Side-chain swaps in a nanobody designed against a KTSC domain protein

The target is a KTSC domain-containing protein from Sphingobium.

Target sequence: MIERVTFDDEAHTLCISFRQTGKYLYYDVPAIIFDELCKAVSVGTFFNEQIRGRFACRRDPERRHFGPTD

Starting nanobody, numbered sequentially along the chain: EVQLVESGGGLVQPGGSLRLSCAASGFSFSNYYAIGWVRRAPGKGEELVARLELSDGTTSYADSVKGRFTISADISKNTAYLQMNSLRVEDTAVYYCAKEVVDRGGTRTLRIYWGQGTLVTVSS

Backbone model:
């Protein structure tokens, strides 16, 4: 379950917050990918088909996450 | 502070009907939003059930529920609904309301708010 997606237009970096698995950074992501994600019928399906495995990725080491992750 | 509260779940016989409600409070409106229902059956992953795009009224449904389920919203009550007709045993699941909000500020953000879920059991 995706809870938040943030896109940095200057860095071309997509940050995806998953409910239970934490935050992941995706690099060199065109802005159009974020625009299409916001229009997607299923955000989870769009991620799996258009983002996952298509861009360099790293787990965000941010540990000050206080919101619900359930 | 956005809160989503689902209600209307329960035990129903096959062929029956239920209406789920999703009341939202603490709403901070951005340029777009969508409301959806997602279900999780025992031993199964999450399935998008229905989605309503509030900007243009576009609806989307899972193939498994088309013709039986209808998503709607009452904007004046800040409440979304899922009318479920002709229920089947395979519709048994926890149903979650989701609200998708896009913020177009400096760092663009899609936020998805989730309710706690309401159980629907379809059984003889």
């Amino acid at each position: 379950m995706i809870e938040r997606v943030t896109f940095d237009d200057e860095a071309h970096t997509l940050c995806i917050s998953f409910r239970q698995t934490g935050k992941y950074l995706y690099y060199d992501v065109p802005a159009i990918i974020f625009d299409e994600l916001c229009k997607a019928v299923s955000v989870g399906t769009f991620f799996n088909e258009q983002i996952r495995g298509r861009f360099a990725c790293r787990r965000d080491p941010e540990r000050r996450h206080f919101g619900p992750t359930d | 502070e956005v809160q989503l509260v689902e209600s209307g779940g329960g035990l129903v016989q096959p062929g029956g009907s239920l209406r789920l409600s999703c009341a939202a409070s603490g709403f901070s409106f951005s340029n777009y939003y969508a409301i959806g229902w997602v279900r999780r059956a025992p031993g199964k992953g999450e399935e998008l059930v229905a989605r309503l795009e509030l900007s243009d009224g576009t609806t989307s449904y899972a193939d498994s529920v088309k013709g039986r389920f209808t998503i709607s919203a009452d904007i004046s009550k800040n409440t979304a609904y899922l009318q479920m007709n002709s229920l089947r045993v395979e519709d048994t699941a926890v149903y979650y309301c989701a609200k998708e909000v896009v913020d177009r500020g400096g760092t663009r953000t899609l936020r998805i708010y989730w309710g706690q879920g309401t159980l629907v059991t379809v059984s003889s």

Every structure and binding outcome here is a computer prediction, not a measurement.

The starting design is the first template, and each swap is judged against the best design so far. T109I changes a CDR3 threonine that rests against the target's Arg4. Predicted binding is much weaker. No reliable complex emerges, so the reason is a guess: the site may prefer a small, polar side chain.

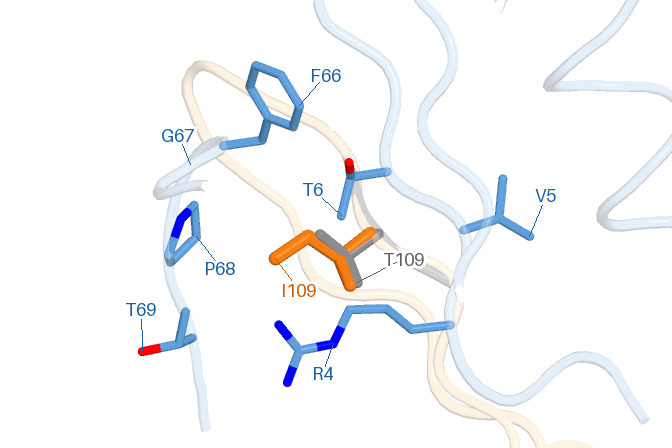
T109I near target Arg4, Val5 and Thr6, with the old side chain gray, the new one orange and target residues blue. In every panel, a dashed line is a polar contact in that particular model; the description keeps to bonds found in a majority of the models.

Next door, the nanobody's Arg108 forms salt bridges with target Asp9 and Asp35, lies against Phe34 and pairs its backbone with that of Phe7. The swap R108L is predicted to impair binding. The variant's placement is uncertain, but leucine has no charge to offer the aspartates, which probably accounts for the loss.

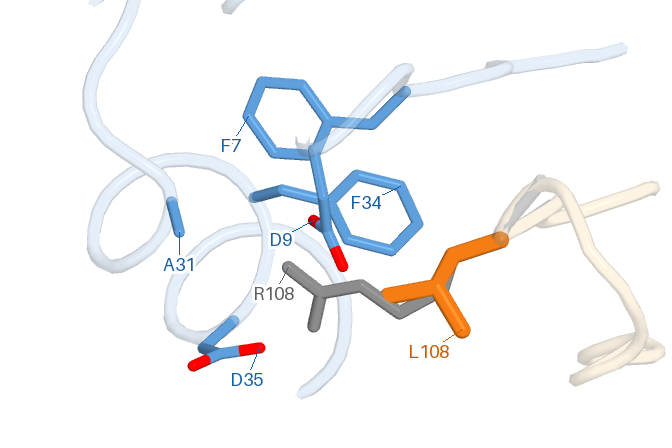
R108L with target Phe7, Asp9, Phe34 and Asp35.

E100W puts a large aromatic group in place of a CDR3 glutamate that only grazes target Val43. The swap is predicted to be neutral. For all its size, tryptophan also just brushes Val43, so it seems to add little useful packing.

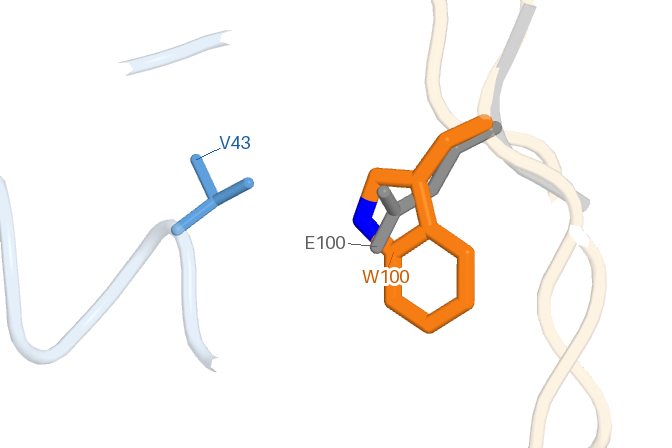
E100W beside target Val43.

T109H gives the nanobody an imidazole ring where threonine meets target Arg4. This is computed to be unfavorable, though less so than isoleucine. There is no dependable structure to inspect. Histidine may be too bulky here, with its polarity softening the cost.

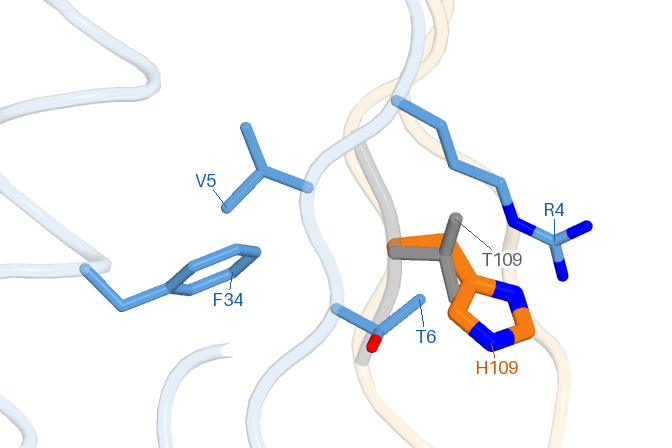
T109H with target Arg4, Val5, Thr6 and Phe34.

With R108V, a short branched side chain replaces the arginine that bridges target Asp9 and Asp35. Predicted binding is weaker, and the complex cannot be modelled with confidence. Valine suits an extended backbone but, like leucine, is uncharged, which again points to the salt bridges.

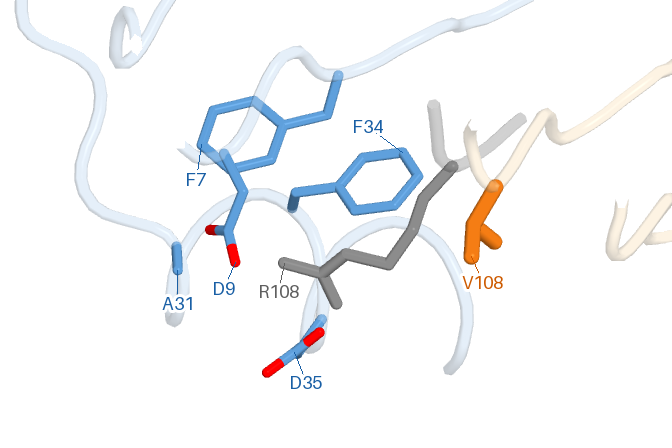
R108V with target Phe7, Asp9, Phe34 and Asp35.

In CDR2, Arg51 hydrogen-bonds to the backbone of target Ala40 and leans on Val41. R51Y is predicted to be severely damaging, and it leaves the binding geometry unresolved. A rigid tyrosine presumably cannot reach that backbone as a flexible arginine does.

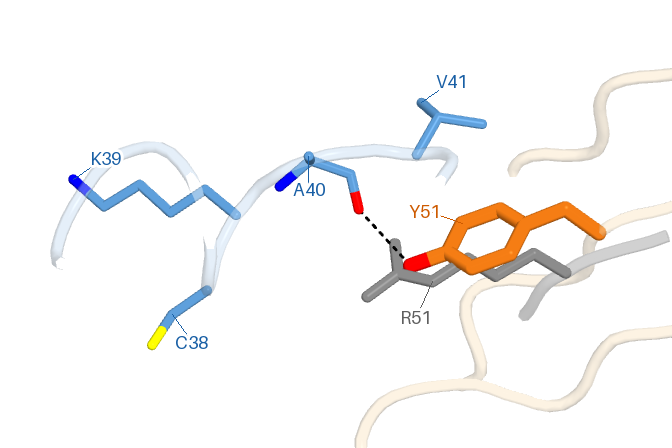
R51Y with target Cys38, Lys39, Ala40 and Val41.

E100N trades the glutamate at the edge of target Val43 for a shorter, neutral amide. The result is computed to be unfavorable, with no trustworthy arrangement of the two chains. Removing the negative charge is apparently not enough to help at this position.

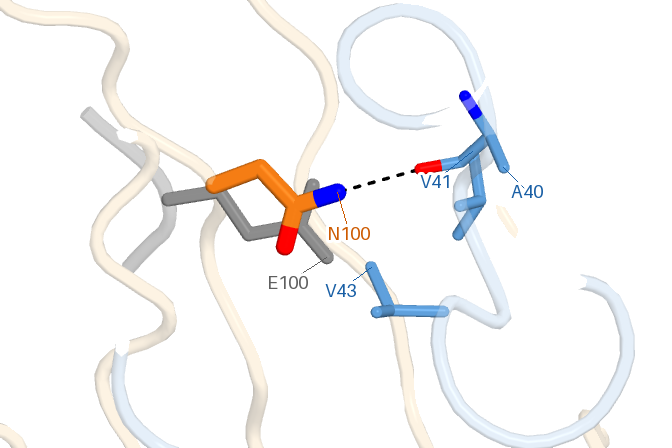
E100N with target Ala40, Val41 and Val43.

R51L offers a purely hydrophobic side chain where the nanobody's arginine contacts target Ala40 and Val41. Predicted binding falls sharply. No clear contacts can be read, but while leucine could in principle pack against a valine, its side chain cannot donate a hydrogen bond.

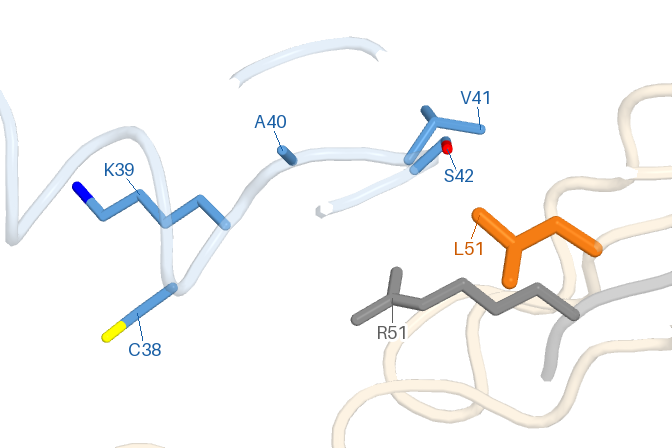
R51L along target residues Cys38 to Ser42.

R51I replaces the same arginine, beside target Ala40 and Val41, with a side chain that branches closer to the backbone. It is predicted to be strongly deleterious, and no convincing complex results. A different hydrophobic shape does not seem to make up for the missing polar tip.

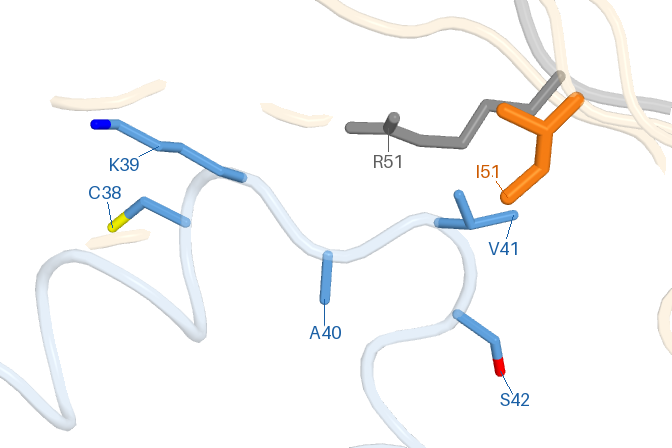
R51I along target residues Cys38 to Ser42.

R51A trims that arginine's reach toward target Ala40 and Val41 to a methyl group. Predicted binding is again far weaker, with no settled placement. Alanine is too small to be a likely source of clashes, so the simplest reading of these swaps is that arginine's own interactions matter.

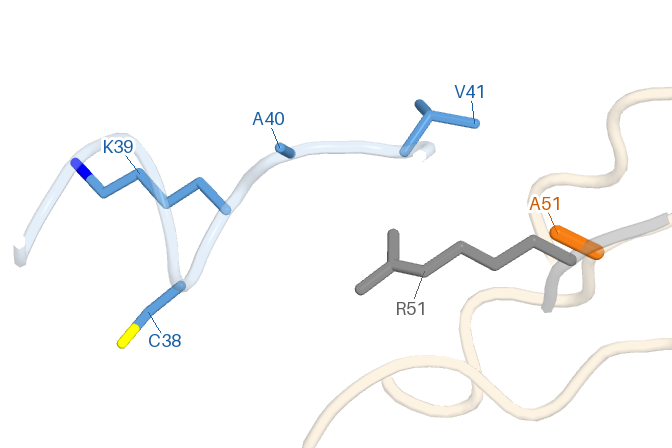
R51A with target Cys38, Lys39, Ala40 and Val41.

D103Y alters a CDR3 aspartate that has no lasting contact with the target. The swap is predicted to be beneficial, and this variant becomes the template. Tyr103 makes no consistent contact either, although the nanobody's Leu110 now touches target Leu37. An effect on loop shape is possible, but the contacts do not directly explain the gain.

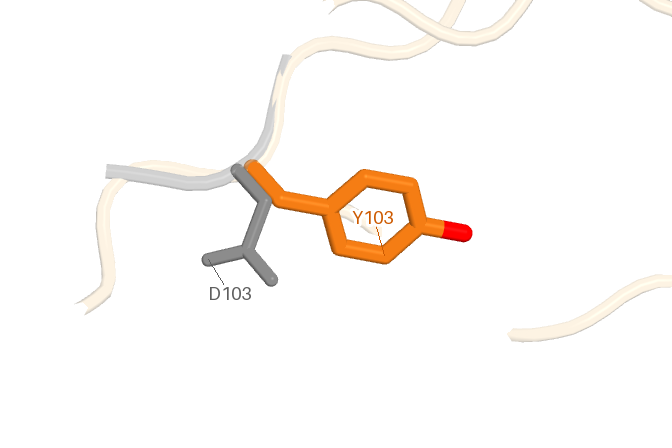
D103Y, with no target residue close enough to draw.

On this template, E100Y places a phenol ring where glutamate skims target Val43. Predicted binding is much stronger, and the swap is carried forward. Tyr100 packs against Val43. Elsewhere, the nanobody's Tyr33 hydrogen-bonds to the backbone of target Cys38, and its Arg51 regains the bond to target Ala40 seen in the starting design, while its Leu110 loses touch with target Leu37. Tyrosine probably fits against the valine in a way that the shorter asparagine and bulkier tryptophan, both tried on the earlier template, do not.

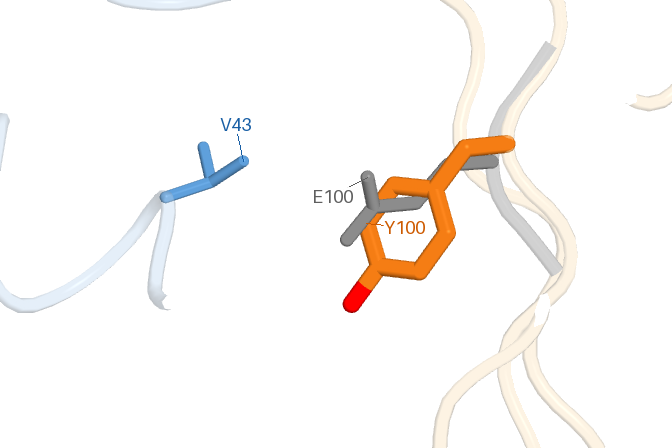
E100Y beside target Val43.

The CDR3 residue Ile112 nestles among target Ile2, Glu3 and Val43 and pairs its backbone with that of Glu3. I112L, which moves a single methyl group, is predicted to impair binding greatly. Leucine keeps the Glu3 contacts but loses Ile2 and Val43. Other nanobody residues shift too: Leu110 leaves target Val43, and Tyr33 and Arg111 lose hydrogen bonds to the target backbone at Cys38 and Glu3 respectively, though Arg51 gains one at Cys38. Isoleucine's exact shape seems to help seat the surrounding interface.

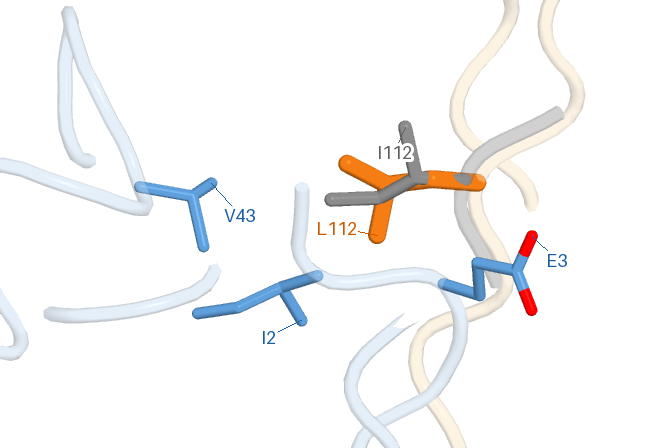
I112L with target Ile2, Glu3 and Val43.

V101T introduces a hydroxyl at a CDR3 position with no persistent target contact. It is predicted to be tolerated, with no clear gain, so the template keeps valine. Thr101 also has no regular partner, though the nanobody's Leu110 picks up target Leu37. A similar shape at a noncontact position plausibly changes little.

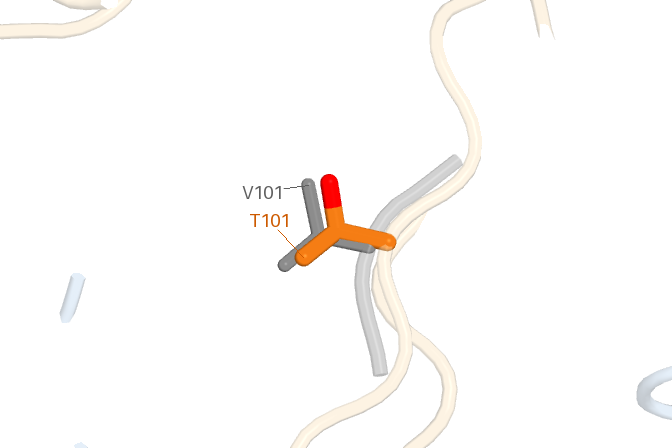
V101T, with no target residue close enough to draw.

I112H sets a polar ring where isoleucine meets target Ile2, Glu3 and Val43. This is computed to be highly unfavorable and yields no reliable pose. Together with the leucine result, it suggests that the site needs a hydrophobic side chain of a particular shape.

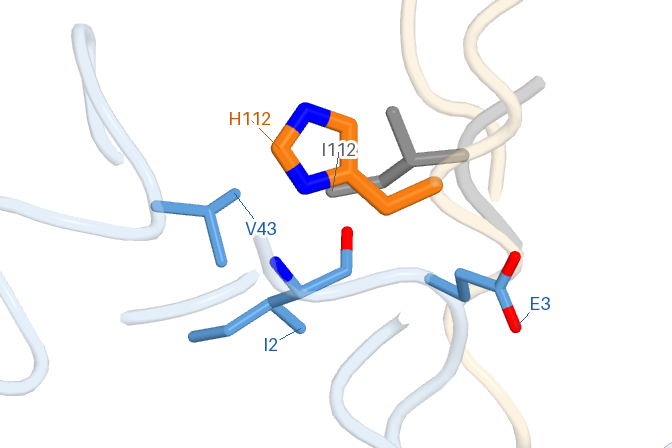
I112H with target Ile2, Glu3 and Val43.

The nanobody's Leu110 pairs its backbone with target Val5, while its side chain lies against Phe34, Cys38 and Val43. With L110S, predicted binding is far weaker. The new contacts are uncertain, but a small, polar serine would probably leave this hydrophobic patch uncovered.

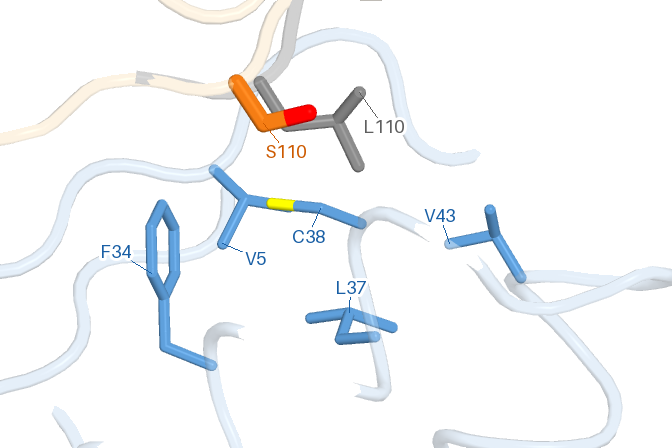
L110S with target Val5, Phe34, Leu37, Cys38 and Val43.

T109W puts an indole in place of the threonine, which in the current template touches target Arg4 and Thr6. The swap is predicted to be very damaging. Tryptophan keeps Thr6 and reaches target Gly67 and Pro68, but gives up Arg4. The nanobody's Leu110 adds packing with target Val5, and its Tyr33 loses the bond to target Cys38. As with isoleucine and histidine, a side chain larger than threonine seems to fit poorly, even when it finds new partners.

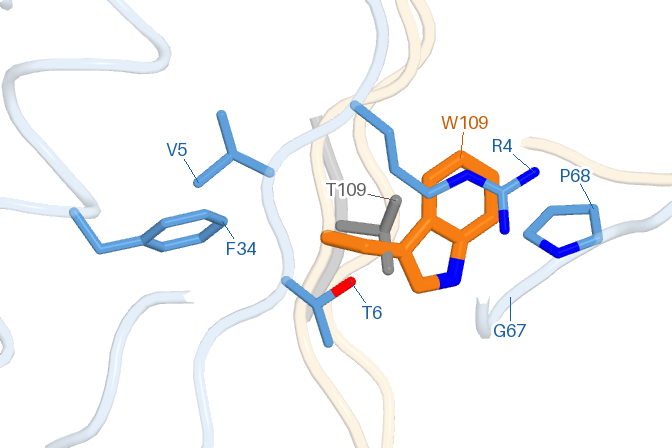
T109W with target Arg4, Thr6, Gly67 and Pro68.

In CDR1, Y33D replaces the tyrosine that hydrogen-bonds to the backbone of target Cys38. This is predicted to be advantageous, and it joins the template. Asp33 has no stable target contact, but the nanobody's Arg51 adds a hydrogen bond to the backbone of target Val41, and its Leu110 packs against target Leu37. The smaller, negative residue may give Arg51 room or help orient it.

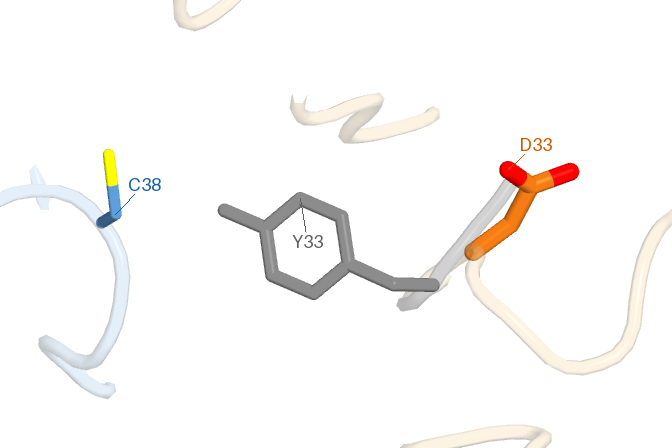
Y33D beside target Cys38.

Y100E returns glutamate to the position where tyrosine packs against target Val43. Predicted binding drops steeply, so tyrosine stays. Glutamate makes only glancing contact with Val43, and the nanobody's Arg51 loses its bond to target Ala40. This supports the idea that the ring both packs locally and steadies contacts nearby.

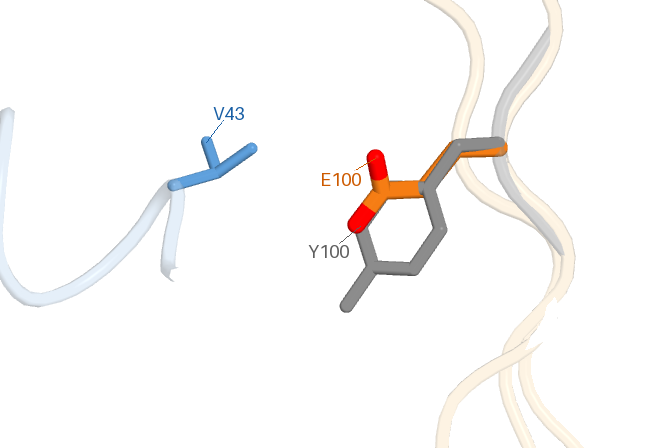
Y100E beside target Val43.

The best design overall is Y33D/E100Y/D103Y, with predicted binding much stronger than that of the starting nanobody.

Final sequence: EVQLVESGGGLVQPGGSLRLSCAASGFSFSNYDAIGWVRRAPGKGEELVARLELSDGTTSYADSVKGRFTISADISKNTAYLQMNSLRVEDTAVYYCAKYVVYRGGTRTLRIYWGQGTLVTVSS

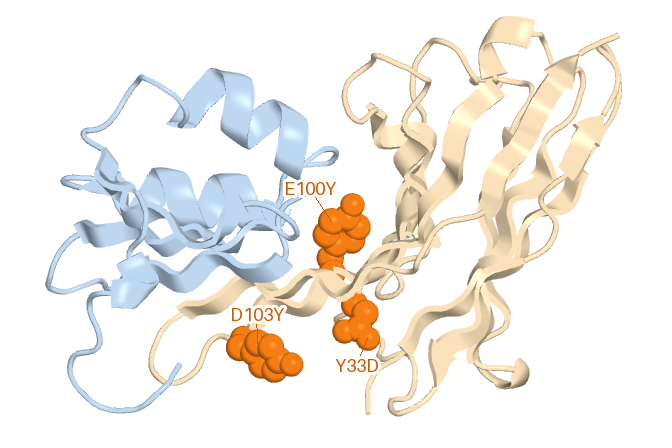
The final complex, with the target pale blue, the nanobody pale orange and the Y33D/E100Y/D103Y side chains as orange spheres.

Against this target, the predictions favor a CDR3 that runs alongside a target strand, with nanobody residues 108, 110 and 112 pairing backbone to backbone with target Phe7, Val5 and Glu3. They favor arginine at 108 for target Asp9 and Asp35, leucine at 110 for the hydrophobic surface around target Cys38 and Val43, and specifically isoleucine at 112 for target Ile2 and Val43. Threonine fares better at 109 than any larger residue tried. Beyond that strand, the preferred nanobody residues are Tyr100, against target Val43, and Arg51, bonding to the target backbone at Ala40 and Val41. The nanobody's Asp33 and Tyr103 appear to help indirectly.

The predictions argue against replacing the nanobody's Arg51 or Arg108 with an uncharged residue, enlarging 109, making 110 or 112 polar, or changing the branching at 112. At 100, they prefer tyrosine to glutamate, asparagine is damaging, and the bulk of tryptophan brings no gain.